# Swapping side chains in a minibinder for an archaeal HD/PDEase protein

The target is an HD/PDEase domain-containing protein from Archaea.

Target sequence: MSDKVPSEEECMELLKRYNVPENIVEHSIKVKEVALKIARALKEKGVNVDEKLIVAASLLHDLDKAETVGENINMHGKKASEELKKLGMPTVAEIVRKHVLEAILNGELKTLEEKIVYYADKRVLGSKVVSLKERFDYLKERYGLKNKEVKKNIEKSYPKVVELEKELLGWTQEKLL

Starting binder: RDYLFDRMSREQRRNFARQMAEFLGEEYAEELRRLAEMPPGAASEAENEFLEDLFFDFDFFIQ

Modelled complex:
Amino acid sequence: MSDKVPSEEECMELLKRYNVPENIVEHSIKVKEVALKIARALKEKGVNVDEKLIVAASLLHDLDKAETVGENINMHGKKASEELKKLGMPTVAEIVRKHVLEAILNGELKTLEEKIVYYADKRVLGSKVVSLKERFDYLKERYGLKNKEVKKNIEKSYPKVVELEKELLGWTQEKLL
Amino acid sequence: RDYLFDRMSREQRRNFARQMAEFLGEEYAEELRRLAEMPPGAASEAENEFLEDLFFDFDFFIQ
Repeated sequence: MSDKVPSEEECMELLKRYNVPENIVEHSIKVKEVALKIARALKEKGVNVDEKLIVAASLLHDLDKAETVGENINMHGKKASEELKKLGMPTVAEIVRKHVLEAILNGELKTLEEKIVYYADKRVLGSKVVSLKERFDYLKERYGLKNKEVKKNIEKSYPKVVELEKELLGWTQEKLL
Repeated sequence: RDYLFDRMSREQRRNFARQMAEFLGEEYAEELRRLAEMPPGAASEAENEFLEDLFFDFDFFIQ
């Protein structure tokens, strides 16, 4: 069974093939930039991090977003993962599947690459780097009063993502972002 | 600006609106249905930015 990690060029071609809108592509490029900054800082400290995998998973994490939003939003992540597996990219597919809320709530983030990509995505709102507090305060204010289950999920996930931030960046006190 | 909502078919816009109404509650359901029935390109800039925000934000609400 093959396990290919596509190059950045191949990822950009896939984004075109799946008709991914430019604003989503721009978001995914920013996530890649944030994720690479974290990966490189860790590598400079002697931690083994697969940069090629991080680039591919970051660029492709929203491959299915435009399609699923008009059909079934609960398939977001899952649909992209299915497509990437068909293309012989199961490791990238697994990171992409895990970039949604369920993964951190259920403790599914296992590898350093999975953790870096997930976290980088939570630091990017549109194409702008924001703090976790800014991102989660925005979501709570906008949606938390409208749906109590959404509010509960935001409140449960925030401390877990803060713990993830400390795991990835807290020991260096480095201001990468 | 190339908004996602303008690229959607009528059925896709209705599906999007229905799904987003679950997260915003009954108060917004009528507004989302109105937006879904508009011709492509008819929504204001503010309306499209609202829809685009929902498009990007739903990762936190599913599952």

All structures and outcomes here are computed predictions, untested by experiment.

## Glu52 to Met, Phe58 to Ile

What do these swaps in the binder's third helix do? The mutant ranks better than the start and becomes the incumbent. Met52 trades a hydrogen bond to the target's Asn23 for packing against Asn23 and Ile24, which may suit a nonpolar side chain. The smaller Ile58 loses the target's Val69 but keeps Lys65, Ile73 and His76.

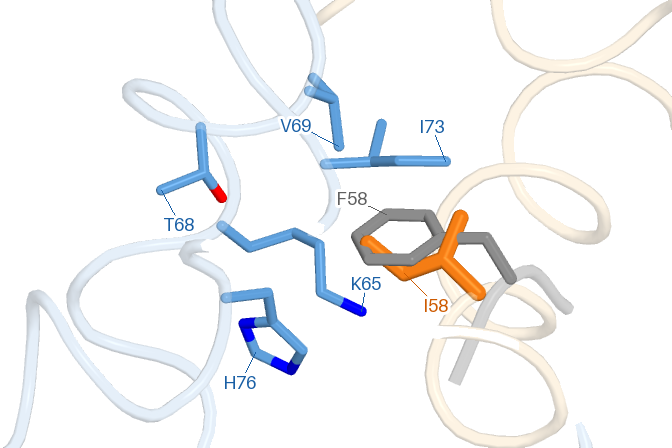
Phe58 (gray) to Ile (orange), with target Lys65, Val69, Ile73 and His76 (blue). Throughout, dashed lines are the polar contacts of just the one model drawn; the discussion ignores those that don't recur across predictions.

## Ala21 to Glu, Leu54 to Val

What if helix 1 gains a charge and a helix 3 leucine shrinks? Predicted affinity is lower. Glu21 hydrogen-bonds through its backbone to the target's Lys146, while Val54, like leucine, only grazes target Arg142 and Tyr143. These contacts leave the decline unexplained.

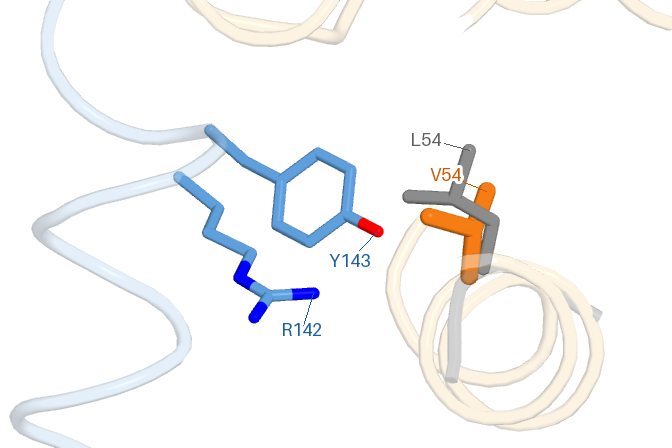
Leu54 to Val, beside target Arg142 and Tyr143.

## Met8 to Asn, Asp53 to Met

How do a more polar loop and a greasier helix 3 fare? The mutant ranks far worse. Met53 settles against the target's Leu125, but Asn8 gives up methionine's packing on target Val69, possibly the more valuable hydrophobic contact.

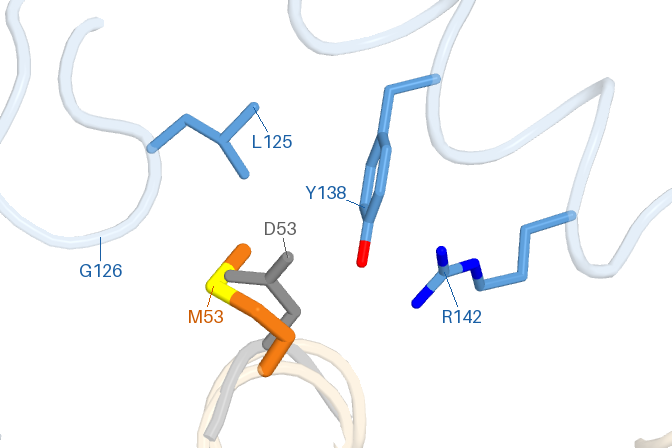
Asp53 to Met, near target Leu125, Tyr138 and Arg142.

## Leu24 to Trp, Phe55 to Met

What comes of adding an aromatic to a loop and removing one from helix 3? The pair is predicted to impair binding. Trp24 keeps the target's Tyr143 but loses Arg142. Met55 preserves phenylalanine's contacts with target Lys65 and Val69, so the cost may lie in repacking around the bulky tryptophan.

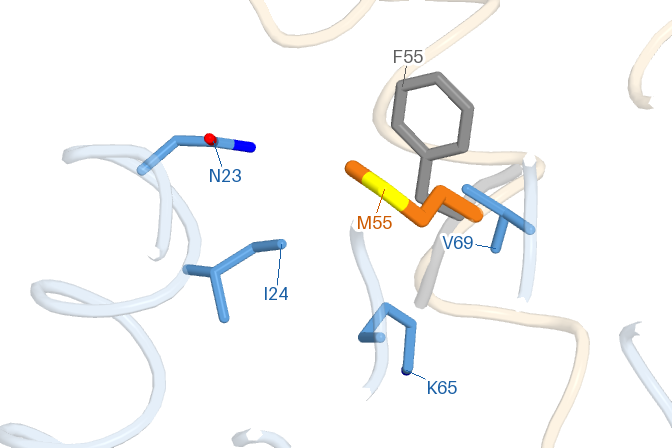
Phe55 to Met, beside target Lys65 and Val69.

## Gln12 to Asn, Phe60 to Gln

What about a shorter amide in helix 1 and a new one in helix 3? Predicted affinity is far lower. Asn12 still touches the target's Gly70. The binder's Phe60 lay among target Leu101, Lys122, Arg135, Phe136 and Leu139, whereas glutamine holds only Arg135. Its hydrogen bond there probably cannot repay the lost packing.

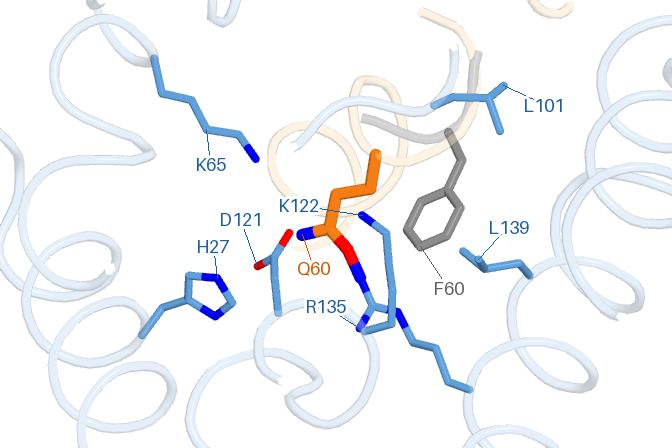
Phe60 to Gln, among target Leu101, Lys122, Arg135 and Leu139.

## Asn15 to Asp, Phe60 to Tyr

Do an added charge and an added hydroxyl matter? This mutant ranks worse. In helix 1, Asp15 lacks the donor that asparagine used to bond with the target's Gly70 backbone. Tyr60 keeps most of the ring's neighbors but loses target Phe136. Either loss could be responsible.

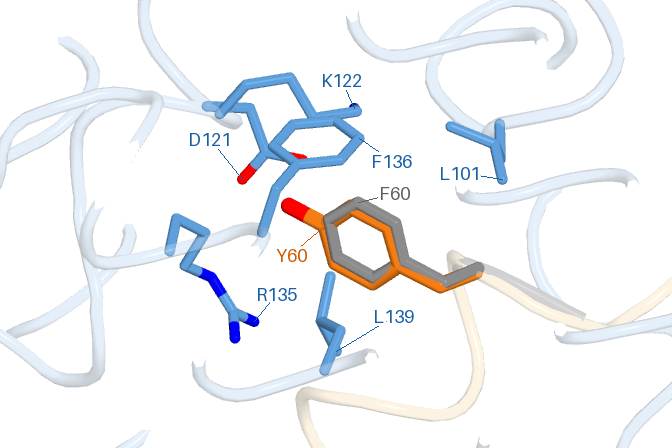
Phe60 to Tyr, among target Lys122, Arg135, Phe136 and Leu139.

## Arg7 to Gln, Ile62 to Thr

How do neutral polar residues serve in the terminal loops? Together they lower predicted affinity. Gln7 drops arginine's hydrogen bonds to the target's Asn19 and its packing on Pro21. The binder's Ile62 spanned target Ile73, Asn74, His76 and Val100, but the smaller threonine reaches only Asn74.

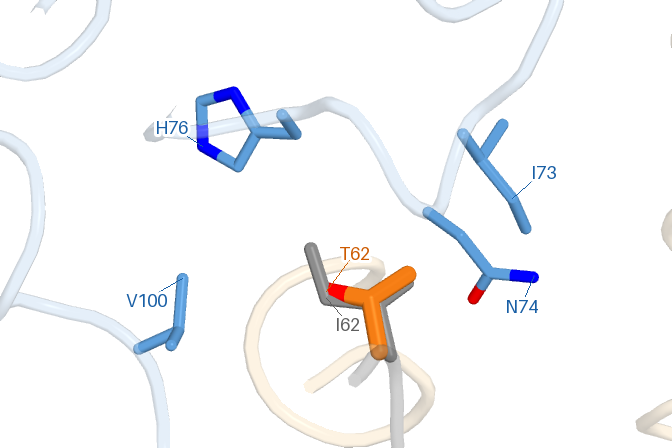
Ile62 to Thr, near target Ile73, Asn74, His76 and Val100.

## Tyr28 to Asp, Phe61 to Leu

What happens when helices 2 and 3 each shed a ring? Predicted affinity is higher, and both swaps join the incumbent. Tyr28 hydrogen-bonded to the target's Glu141 and leaned on Arg142. Aspartate instead forms a salt bridge with that arginine, a plausible source of the gain. Leu61 retains target Tyr143 while letting go of Val150.

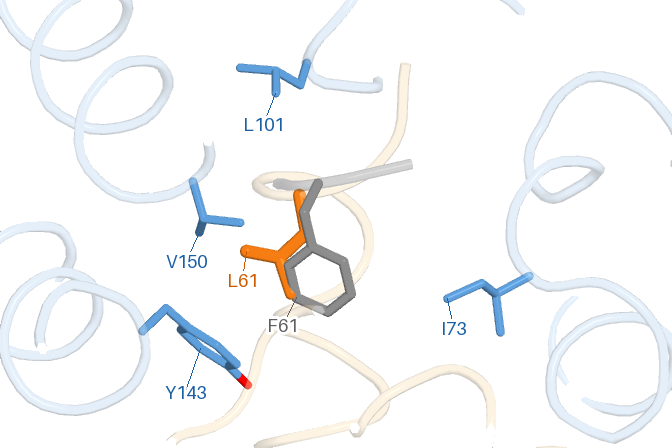
Phe61 to Leu, beside target Tyr143 and Val150.

## Leu4 to His, Phe60 to Leu

How do histidine in the opening loop and leucine in helix 3 compare? They rank worse than the new incumbent. His4 gains a hydrogen bond to the target's Ala66 backbone but loses Val69. Leu60 no longer reaches target Phe136, suggesting that hydrophobicity alone may not replace the ring.

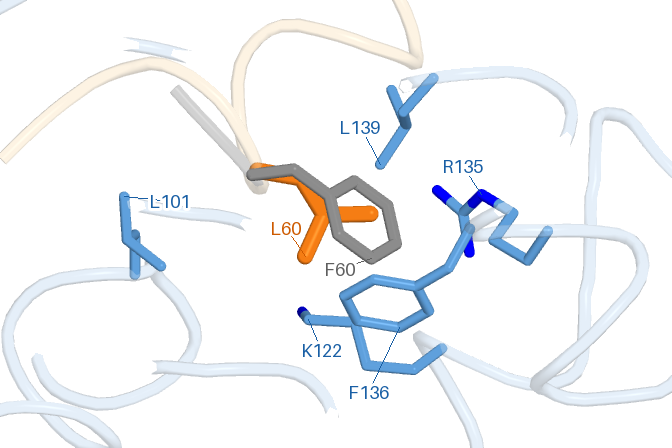
Phe60 to Leu, among target Lys122, Arg135, Phe136 and Leu139.

## Gln19 to Ala, Phe60 to Gln

What if glutamine leaves helix 1 and appears in helix 3? The swaps are predicted to impair binding. Ala19 still touches the target's Ile73 but cannot make glutamine's hydrogen bonds to the Glu71 and Ile73 backbones. Gln60 again packs less widely than phenylalanine, missing target Arg135 and Phe136.

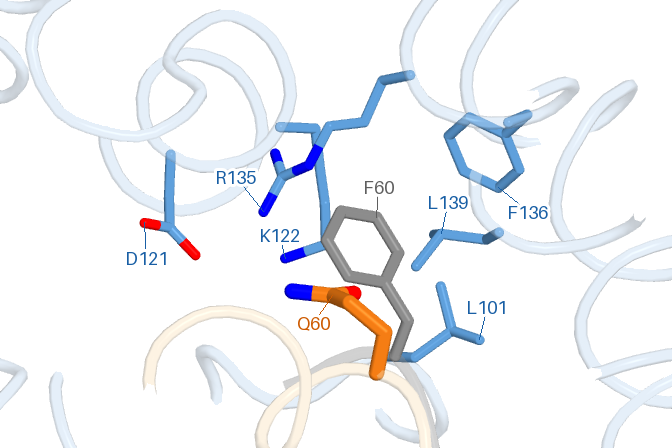
Phe60 to Gln, with target Lys122, Arg135, Phe136 and Leu139.

## Leu4 to Phe, Asp57 to Lys

What follows from a bulkier loop residue and a charge reversal in helix 3? The mutant ranks far worse. Asp57 made a salt bridge to the target's Arg135 and hydrogen bonds to Tyr138 and Tyr143. Lysine loses these and likely repels the arginine. Phe4 also surrenders target Pro21 and Ala66.

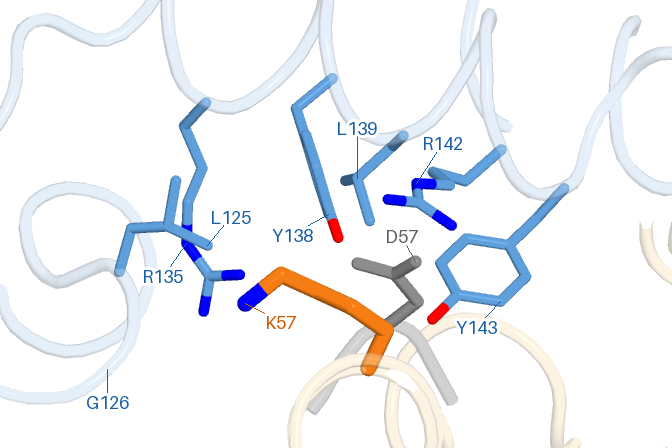
Asp57 to Lys, near target Arg135, Tyr138 and Tyr143.

## Arg7 to Glu, Phe16 to Leu

And a charge reversal in the opening loop, with a smaller residue in helix 1? Predicted affinity is lower. Glu7 parts from the target's Asn19 and Pro21. Leu16 keeps target Val69 but not Ile73, apparently covering less of that hydrophobic patch.

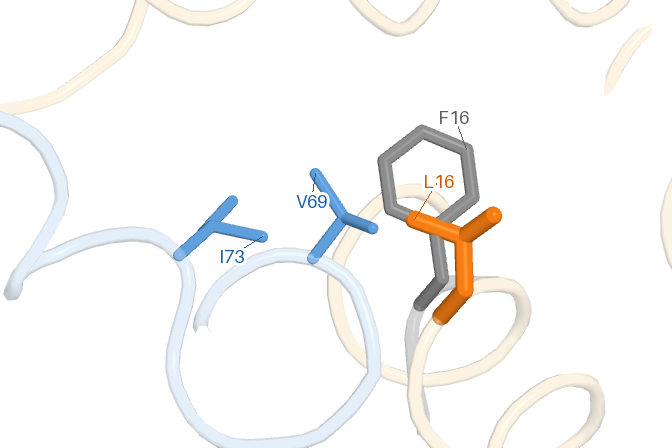
Phe16 to Leu, beside target Val69 and Ile73.

## Phe56 to Glu, Ile62 to Leu

How do an acid in helix 3 and a reshaped tail residue fare? They rank worse. Glu56 gains hydrogen bonds to the target's His27 and Gly126 backbone but leaves Ile24, while Leu62 loses target Ile73. The new bonds may not offset the missing packing.

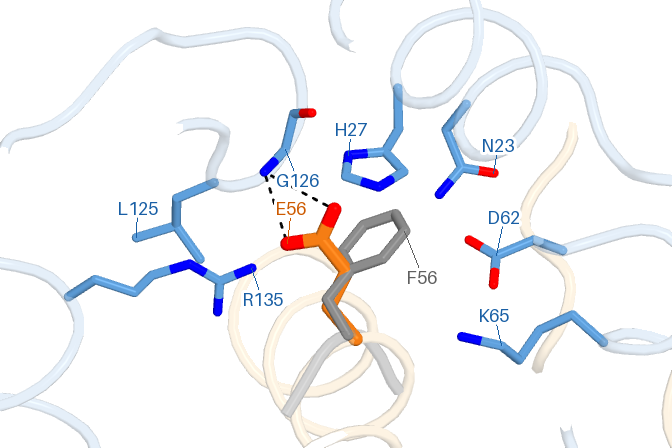
Phe56 to Glu, near target His27, Leu125 and Gly126.

## Gln19 to Leu, Glu22 to Gln, Asp53 to Glu, Phe60 to Asn

What is the net effect across helices 1 and 3? The set is predicted to impair binding. Gln22 keeps its backbone bond to the target's Asn147, and Glu53 gains a salt bridge to target Arg142. However, Leu19 forfeits glutamine's hydrogen bonds, and Asn60 loses target Lys122 and Phe136, which may weigh more.

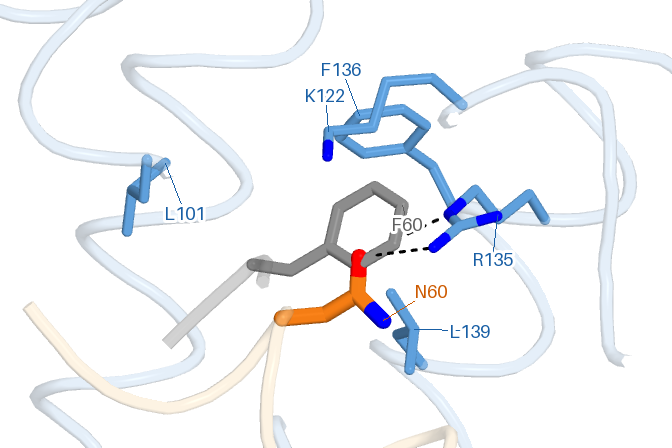
Phe60 to Asn, among target Lys122, Arg135, Phe136 and Leu139.

## Phe50 to Leu, Phe56 to Thr

What does trimming these helix 3 rings do? It lowers predicted affinity, perhaps through thinner packing. Leu50 merely brushes the target's Arg142, where phenylalanine rested. Thr56 keeps target His27 but loses Ile24 and Gly126.

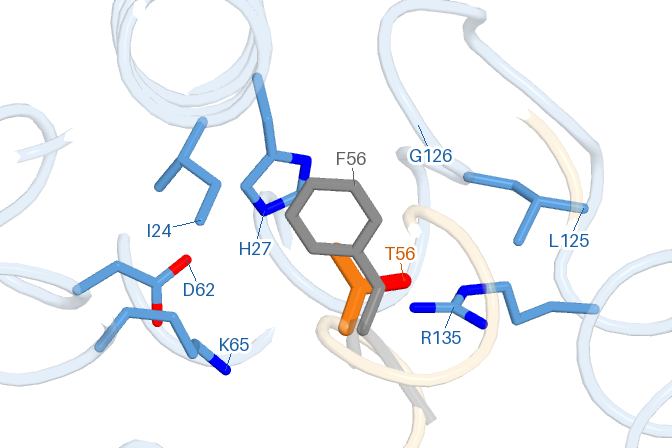
Phe56 to Thr, near target Ile24, His27 and Gly126.

## Arg1 to Met, Arg7 to Gln, Gln19 to Trp, Phe56 to Asp

What if the opening loop changes along with helices 1 and 3? The combination is predicted to improve binding and becomes the incumbent. Met1 lies against the target's Glu22, Asn23 and Glu26, where arginine had no lasting contact, and the binder's Asp2 gains backbone-to-backbone bonds there. This time Gln7 holds target Asn19 and Pro21.

Trp19 keeps target Ile73 without glutamine's hydrogen bonds. Asp56 leaves target Ile24 and His27, touching Leu125 and bonding to the Gly126 backbone. The newly anchored N-terminus may help, but no swap can be credited alone.

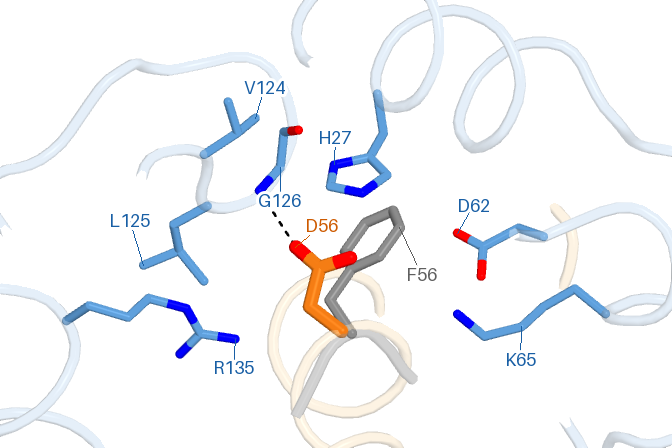
Phe56 to Asp, near target His27, Leu125 and Gly126.

## Tyr3 to Trp, Gln12 to Asp, Asp56 to Tyr, Asp57 to Glu

How do further swaps in those same regions fare? Predicted affinity is far lower, and the binder shifts on the target. Trp3 loses target Asn23, Asp12 loses the bond to target Glu71, and Tyr56 loses the bond to target Gly126. Glu57 keeps the salt bridge to target Arg135 but not the hydrogen bonds to Tyr138 and Tyr143, so length may matter alongside charge.

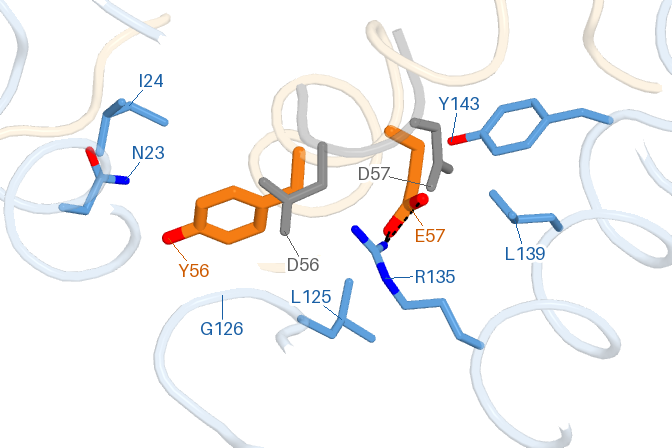
Asp57 to Glu and Asp56 to Tyr, near target Ile24, Gly126, Arg135 and Tyr143.

## The resulting design

The best design ranks far better than the start and has a confidently predicted interface. It carries Met1, Gln7, Trp19, Asp28, Met52, Asp56, Ile58 and Leu61.

Final binder: MDYLFDQMSREQRRNFARWMAEFLGEEDAEELRRLAEMPPGAASEAENEFLMDLFDDIDFLIQ

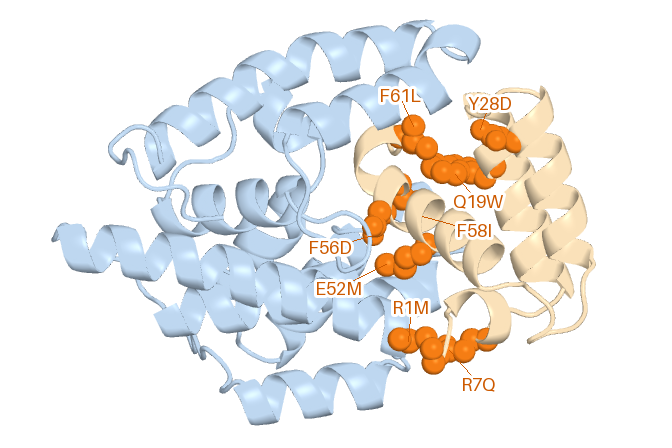
The final complex, with the target pale blue, the binder pale orange and changed side chains as orange spheres.

## What this target wants

Because swaps always came in groups, preferences at single positions are inferences. The predictions favor a third helix with Asp57, whose short acid meets the target's Arg135, Tyr138 and Tyr143, and Phe60, whose ring fits among target Leu101, Lys122, Arg135, Phe136 and Leu139. Every mutant replacing either ranks worse or far worse.

They also favor hydrophobic cover of the target's Val69 and Ile73, supplied by binder Leu4, Met8, Phe16 and Ile62. An acid at binder position 28 suits target Arg142, and methionines at 1 and 52 suit the surface around target Asn23. Binder positions 7, 19 and 56 appear to depend on their accompanying swaps.

The predictions argue against lengthening the acid or reversing the charge at 57, putting smaller or more polar residues at 60, and making the hydrophobic loop contacts polar.